# Side-chain substitutions in a minibinder against Devosia chlorophyllide reductase

One leucine stood out at the binding site on chlorophyllide reductase from Devosia, projecting from a target helix into a cluster of hydrophobic binder side chains. The 63-residue minibinder laid its third helix across this surface, with its first helix alongside. All structures and outcomes described here were predicted by a model, and none came from an experiment.

Target sequence: MSPALKPVLFAALLSLTPTLAVAQTASSTDTGMISIAQVFELAERADGDRGARMAVTAYLAALGETTRALLQQAEARGISPVRCNTDISLTKHSVLEALHAAAPDSARWSNTPATPIIVADMFDRAGCL

Starting binder: DWEDPYREFLRDLLEDPDLTKESAEKKLEKFVRKLEEQGDPDLTLFVEGIRDVLDQVFDRLFR

Folding the sequences together gives this model.
Amino acid sequence: MSPALKPVLFAALLSLTPTLAVAQTASSTDTGMISIAQVFELAERADGDRGARMAVTAYLAALGETTRALLQQAEARGISPVRCNTDISLTKHSVLEALHAAAPDSARWSNTPATPIIVADMFDRAGCL
Amino acid sequence: DWEDPYREFLRDLLEDPDLTKESAEKKLEKFVRKLEEQGDPDLTLFVEGIRDVLDQVFDRLFR
């Protein structure tokens, strides 16, 4: 039972371990914003990777809960230029649908910012004017 | 865990009667420092997501 399961097999095992853990990856946009490609990659991995699932969940919470807090703060001041018909909400499904609709061409995903699209969709779904 | 510091961040936003984009960014910096002490690399998109919301939403709501 040799760990010298030949240099070839050893190299393949090493490649599997660090590559899968790092999860080769979509980069941020040229301006350093979260790209559509990054969001799709994490969402695709989320079914089989607890880390990716937690990262997507945290990202969606950041967008939804931070926006809700800001809306709540603005409303408490009595003057808000934005009025919504329903509460703000996000789901993995609504995010992926919005990104696919805004960028159907996969060639653009690595350099298209994701968050502005998701925020616009979130406001639109809530009927914010 | 990221949840407790994030809940504190949201509370700081809600409880600041004179919230400005600048003071919100200071609260975010405090939150980021707490996350960096935990050293969890999977939180990069989380922090960037909060920053993006402040950039996209704040001026729309607080003119």

Each mutant was built on the baseline, meaning the best design so far, and compared with it.

## p.Tyr6Ile and p.Phe9Leu

In the binder's first helix, Tyr6 lay against target Glu65 and hydrogen-bonded to Ala61 and Thr66, while Phe9 only grazed Thr66. The mutant scored far below the baseline. Neither new side chain kept a steady target contact, suggesting that the smaller pair left this helix poorly anchored.

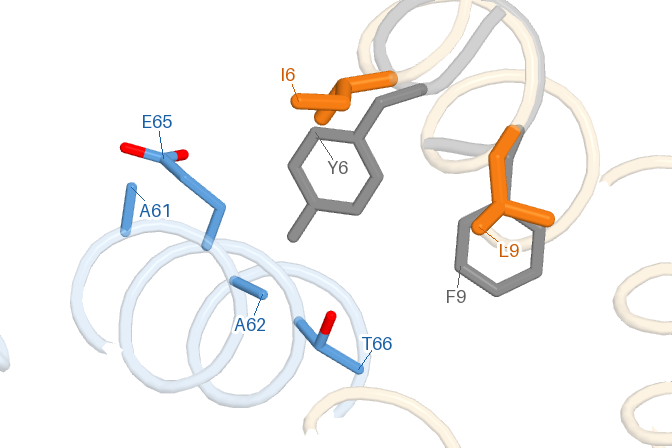
Substitutions p.Tyr6Ile and p.Phe9Leu near target Ala61, Glu65 and Thr66, with old side chains gray, new ones orange and target residues blue. Here and below, any dashes link polar atoms that lie close in one sampled model; the text counts only contacts that most of the models share.

## p.Phe46Ile and p.Val47Ile

Phe46, in the binder's third helix, rested on target Ala58 and Ala62, whereas Val47 had no steady partner on the target. The calculation favored this pair, which became the baseline. Ile46 touched only Ala58, while binder Tyr6 settled onto target Ala62 and binder Leu45 reached target Tyr59. The smaller residue may have let its neighbors repack, although Ile47 could also have acted within the binder.

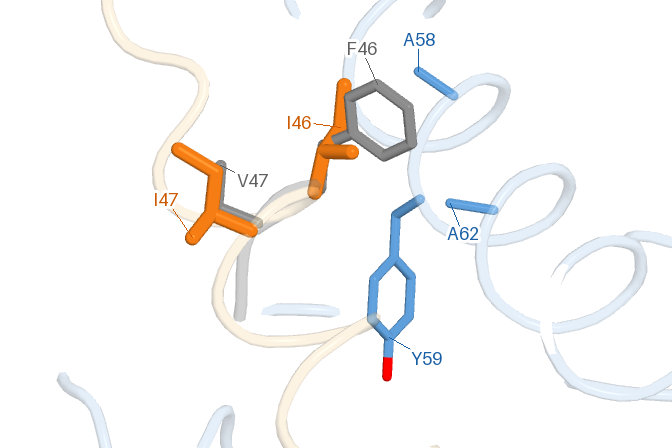
Substitutions p.Phe46Ile and p.Val47Ile beside target Ala58, Tyr59 and Ala62.

## p.Ile46Asn and p.Glu48Pro

Binder Ile46 touched target Ala58, and binder Glu48 leaned on target Ile34. Predicted affinity was lower. Both contacts survived, though binder Gln56 lost target Val119. Proline lacks the backbone hydrogen that helices use for bonding, and asparagine suits a nonpolar patch poorly, so either could have been responsible.

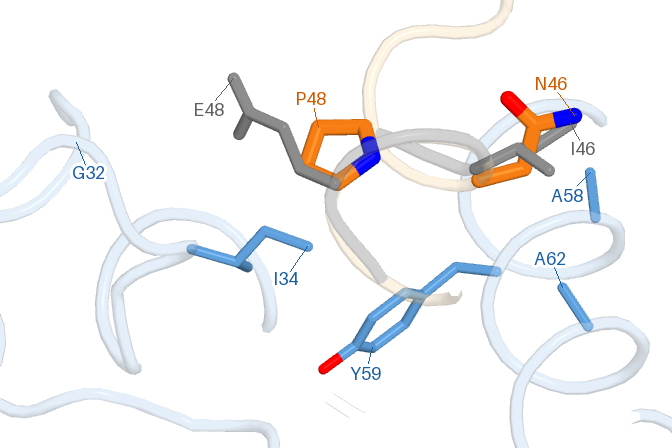
Substitutions p.Ile46Asn and p.Glu48Pro near target Ile34, Ala58 and Tyr59.

## p.Asp52Glu and p.Val57Leu

Along the third helix, Asp52 hydrogen-bonded to target Thr115, and Val57 touched target Leu70 and Phe123. This mutant scored above the baseline, and both substitutions were carried forward. Glu52 kept the Thr115 bond, lay against target Met33 and Ile34, and bonded to the Ile34 backbone. Leu57 added target Thr67 and Val119. Each side chain had grown by one carbon, which probably improved its reach while preserving its chemistry, but their contributions were not separated.

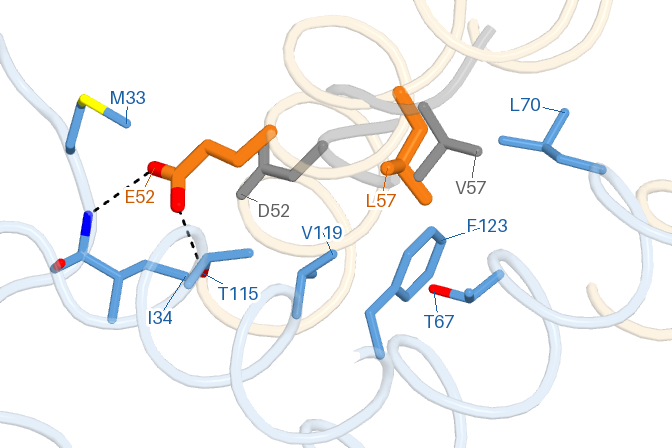
Substitutions p.Asp52Glu and p.Val57Leu among target Met33, Ile34, Leu70, Thr115, Val119 and Phe123.

## p.Val32Ile and p.Gly49Glu

Val32, in the second helix, made no steady target contact. Gly49, in the third, lightly brushed target Ile34, Tyr59, Leu63 and Thr115. The calculation strongly disfavored the pair. Glu49 bonded to Thr115 and the Ile34 backbone, but binder Glu52 lost its own Ile34 bond, and binder Leu45 and Glu48 lost contacts too. The added side chain apparently displaced useful neighbors.

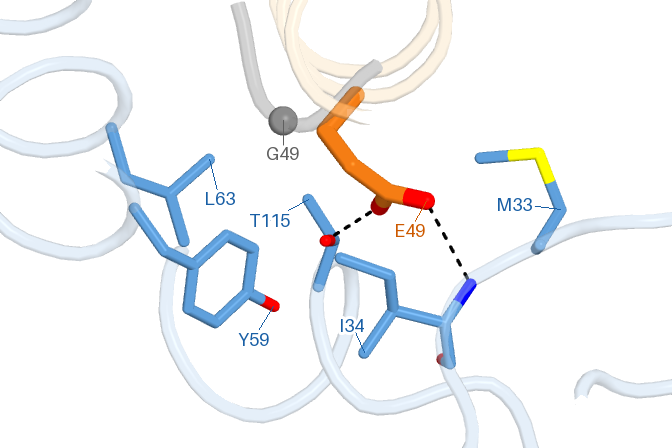
Substitution p.Gly49Glu facing target Ile34, Tyr59, Leu63 and Thr115.

## p.Ile46Phe and p.Gln56Ile

Binder Ile46 sat on target Ala58, while binder Gln56 touched target Pro116 and Val119 and bonded to the Pro116 backbone. Predicted affinity was about the same, and the baseline stayed. Phe46 regained target Ala62, and Ile56 lay against Thr115, Pro116 and Val119. Nonpolar packing may have offset the lost hydrogen bond.

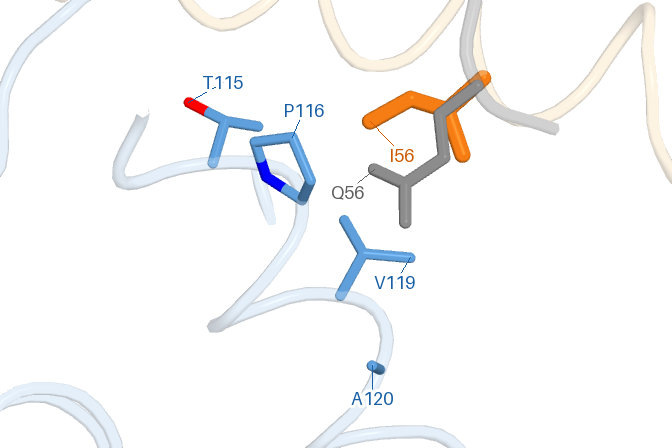
Substitution p.Gln56Ile beside target Thr115, Pro116 and Val119.

## p.Asp1Trp and p.Leu61Trp

The binder's terminal Asp1 had no lasting target contact, while Leu61, late in the third helix, nestled against target Leu70, Leu71 and Val82. Predicted affinity was much lower. Trp1 found target Met54, but Trp61 exchanged the leucine's partners for Pro81. Its ring was probably too bulky for that hydrophobic recess.

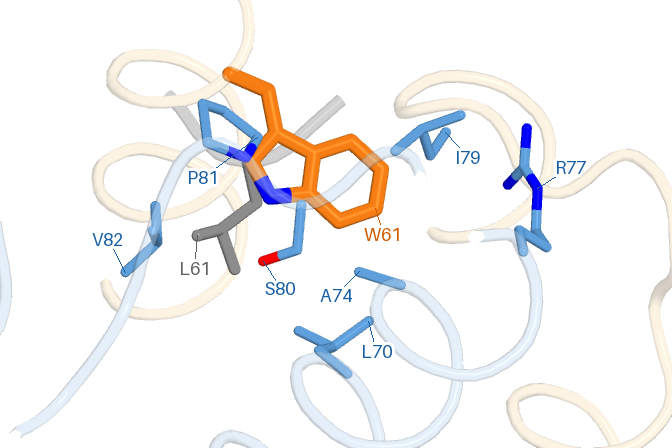
Substitution p.Leu61Trp near target Leu70, Pro81 and Val82.

## p.Tyr6Leu and p.Ser23Lys

Binder Tyr6 touched target Ala62 and Glu65 and hydrogen-bonded to Ala62 and Thr66. Ser23, in the second helix, lacked a steady target partner. The mutant scored about level with the baseline and was not kept. Leu6 retained only the Ala62 contact, suggesting that the tyrosine's hydrogen bonds were dispensable here.

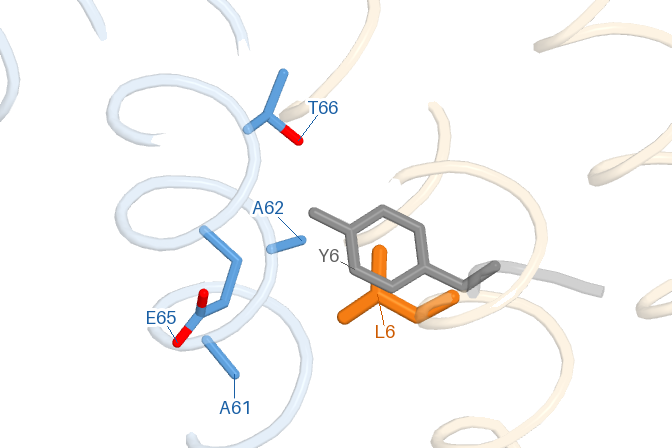
Substitution p.Tyr6Leu beside target Ala62, Glu65 and Thr66.

## p.Gly49Gln and p.Arg60Ile

Binder Gly49 sat close to target Ile34 and Tyr59, and binder Arg60 rested on target Phe123. This pair was disfavored by the calculation. Gln49 bonded to target Thr115, but the neighboring contacts lost with glutamate disappeared again, pointing to crowding rather than charge alone. Ile60 left Phe123 and merely skimmed target Pro81 and Val82, which may also have mattered.

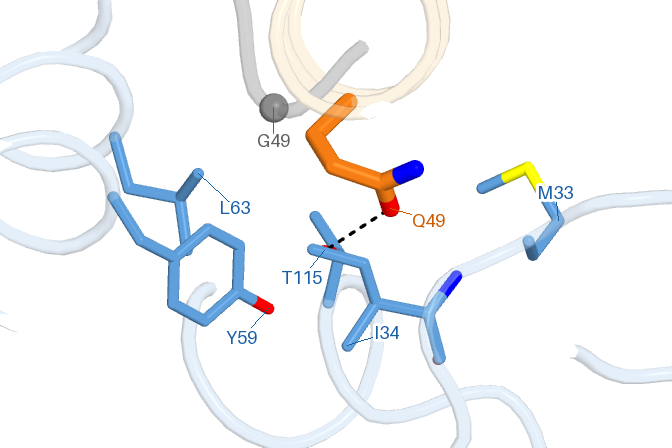
Substitution p.Gly49Gln among target Ile34, Tyr59 and Thr115.

## p.Ile50Leu and p.Glu52Lys

In the third helix, Ile50 touched target Ala62, and Glu52 bonded to target Ile34 and Thr115. The mutant fell far below the baseline in predicted affinity. Leu50 added target Thr66, but binder Val53 lost target Leu63 and Thr66. Lys52 made neither of the glutamate's hydrogen bonds. Lysine's side chain cannot accept such bonds, a plausible cause alongside the disturbed packing.

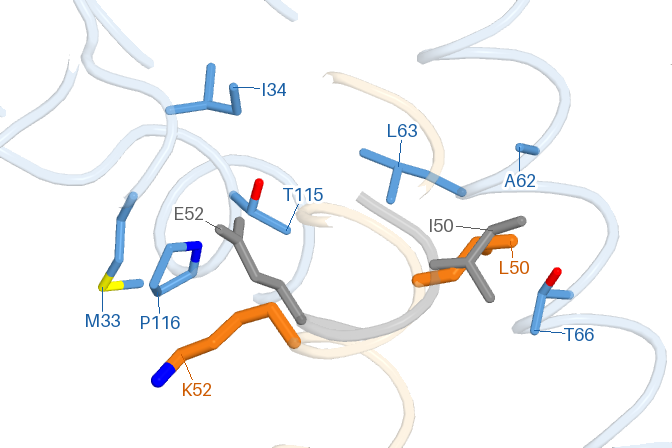
Substitutions p.Ile50Leu and p.Glu52Lys near target Ile34, Ala62, Thr66 and Thr115.

## p.Ile46Phe and p.Leu54Ile

Binder Ile46 contacted target Ala58, and binder Leu54 pressed on target Leu70. The calculation showed no clear preference, so the baseline remained. Phe46 again took over target Ala62 from binder Tyr6, while Ile54 only brushed Thr66 and Leu70. Looser contact seemed tolerable at position 54, perhaps because other binder residues still covered Leu70.

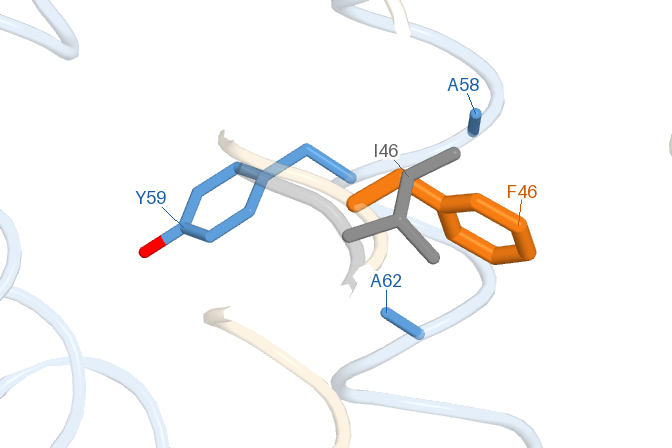
Substitution p.Ile46Phe against target Ala58, Tyr59 and Ala62.

## p.Leu61Val and p.Phe62Leu

At the end of the third helix, Leu61 touched target Leu70, Leu71 and Val82, and Phe62 spanned target Leu70, Gln73, Ala74 and Arg77. Predicted affinity hardly moved, and neither substitution was kept. Val61 gave up Val82 and Leu62 gave up Leu70, but their remaining packing apparently sufficed.

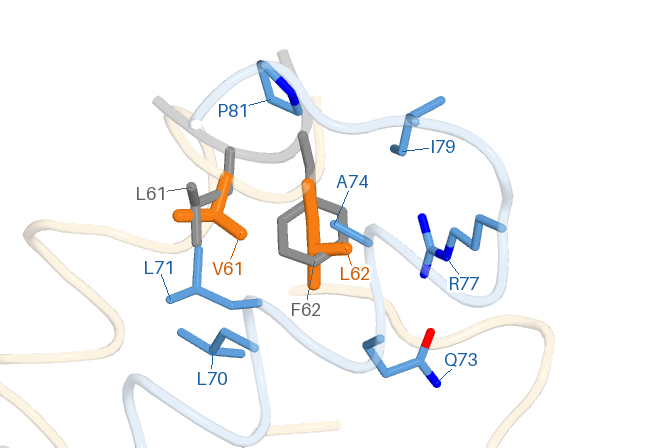
Substitutions p.Leu61Val and p.Phe62Leu beside target Leu70, Leu71, Gln73, Ala74 and Arg77.

## p.Gly49Asn and p.Phe62Pro

Binder Gly49 faced target Ile34 and Tyr59, while binder Phe62 covered the target helix from Leu70 to Arg77. The mutant was heavily disfavored by the calculation. It could not be placed reliably on the target, so no contacts explained the result. Crowding at position 49 and a proline-distorted helix end were both possible.

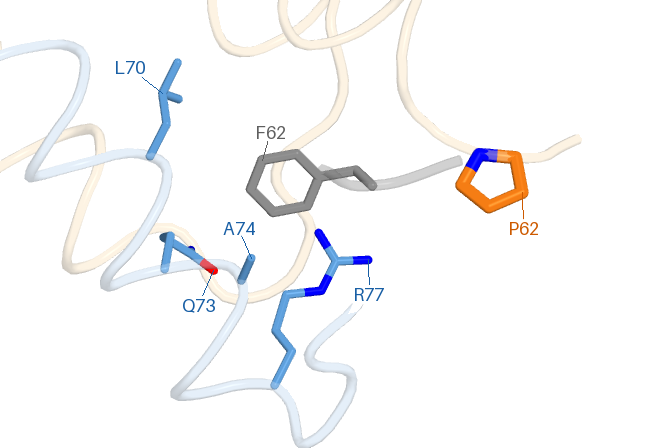
Substitution p.Phe62Pro, overlaid on the baseline's pose, near target Leu70, Gln73, Ala74 and Arg77.

## p.Glu3Arg and p.Gln56Ile

Glu3, in the first helix, had no persistent target contact, and binder Gln56 bonded to the backbone of target Pro116. The mutant roughly tied with the baseline, which stood. Arg3 found no steady partner, and Ile56 again met target Thr115, Pro116 and Val119, supporting the idea that packing could replace that bond.

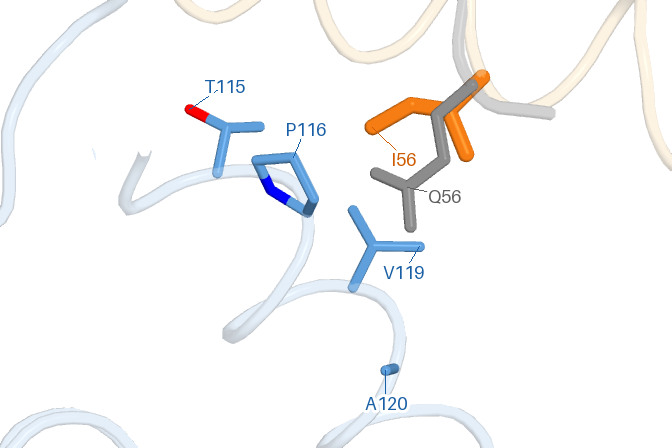
Substitution p.Gln56Ile near target Thr115, Pro116, Val119 and Ala120.

## p.Tyr6Leu and p.Ile50Arg

Binder Tyr6 and Ile50 converged on target Ala62 from separate helices, with the tyrosine also bonding to Thr66. Predicted affinity dropped sharply. Arg50 kept Ala62 and bonded to Thr66, but Leu6 had no steady target contact. Because p.Tyr6Leu had been tolerated earlier, the likelier cause was a long, charged arginine in a nonpolar spot, alone or combined with the loss of tyrosine.

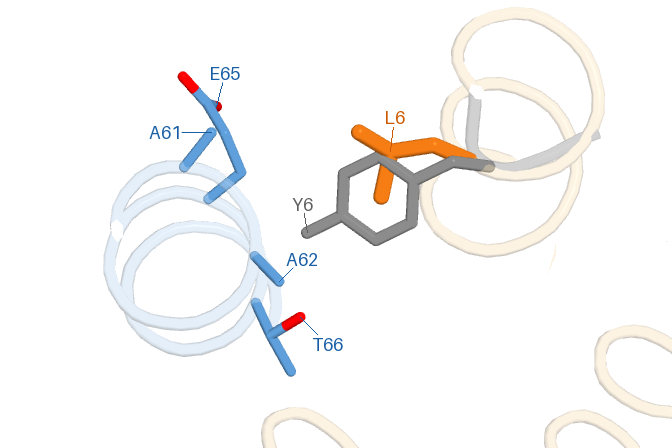
Substitution p.Tyr6Leu facing target Ala61, Ala62, Glu65 and Thr66.

## p.Leu45Ile and p.Ile46Phe

Early in the third helix, Leu45 touched target Ile34 and Tyr59, and Ile46 touched target Ala58. The calculation was indifferent, and the baseline held. Ile45 added target Leu42, and Phe46 regained Ala62. Restoring phenylalanine had again carried no evident cost, so the earlier gain could not be assigned to Ile46 alone.

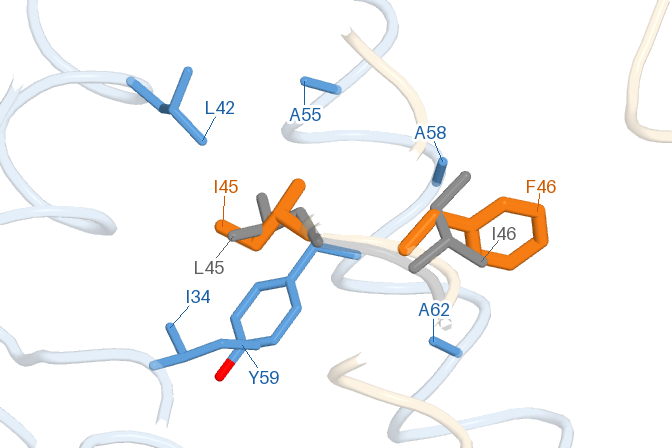
Substitutions p.Leu45Ile and p.Ile46Phe among target Ile34, Leu42, Ala58, Tyr59 and Ala62.

## p.Leu45Glu and p.Gln56Ile

Binder Leu45 lay on target Ile34 and Tyr59, and binder Gln56 on target Pro116 and Val119. Predicted affinity was essentially unchanged, and the pair was not adopted. Glu45 touched target Leu42 and Tyr59, while Ile56 packed as before. Position 45 may have been open enough for glutamate to pack its carbons while leaving its charge in water.

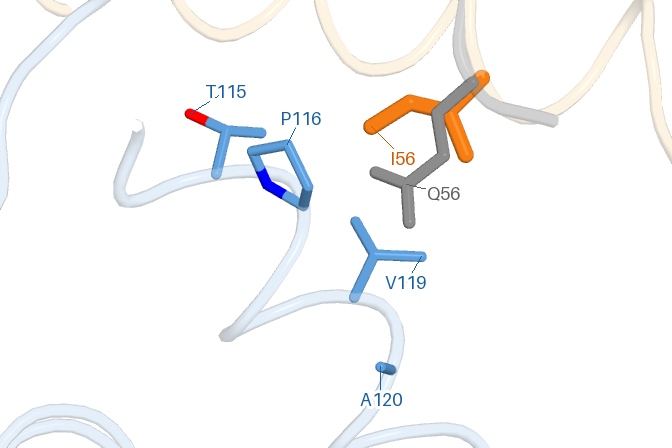
Substitution p.Gln56Ile alongside target Thr115, Pro116 and Val119.

## The design with p.Phe46Ile, p.Val47Ile, p.Asp52Glu and p.Val57Leu

The best design overall carried these four substitutions. It scored above the starting binder, and its interface was predicted with confidence.

Final binder: DWEDPYREFLRDLLEDPDLTKESAEKKLEKFVRKLEEQGDPDLTLIIEGIREVLDQLFDRLFR

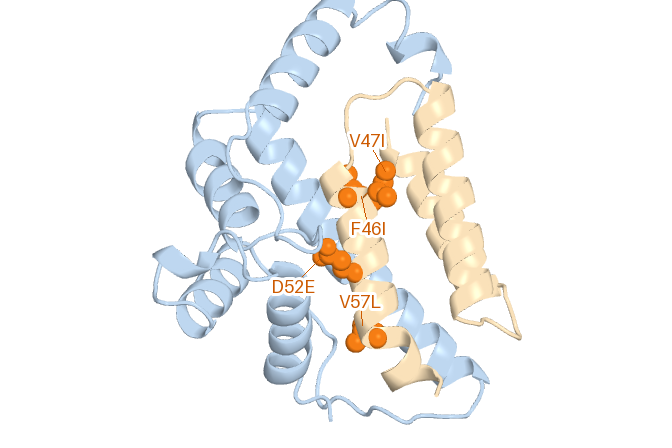
The whole final complex, with the target pale blue, the binder pale orange and side chains that differ from the start as orange spheres.

## What the predictions favored

The predictions favored a hydrophobic third helix, with binder Leu54, Leu57, Phe58, Leu61 and Phe62 gathered around target Leu70, and binder Ile50 and Val53 covering target Ala62, Leu63 and Thr66. Leucine at binder position 57, reaching target Val119, was favored together with glutamate at 52, which hydrogen-bonded to target Ile34 and Thr115. Glycine remained the preferred residue at binder position 49.

Other binder positions allowed more choice: tyrosine or leucine at 6, leucine, isoleucine or glutamate at 45, isoleucine or phenylalanine at 46 alongside Ile47, glutamine or isoleucine at 56, and somewhat smaller hydrophobic residues at 61 and 62.

Since substitutions came in pairs, each warning remained an inference. The calculations argued against larger residues at 49, positive charge at 50 or 52, tryptophan at 61, proline in the third helix, and shrinking the aromatic residues at 6 and 9 together.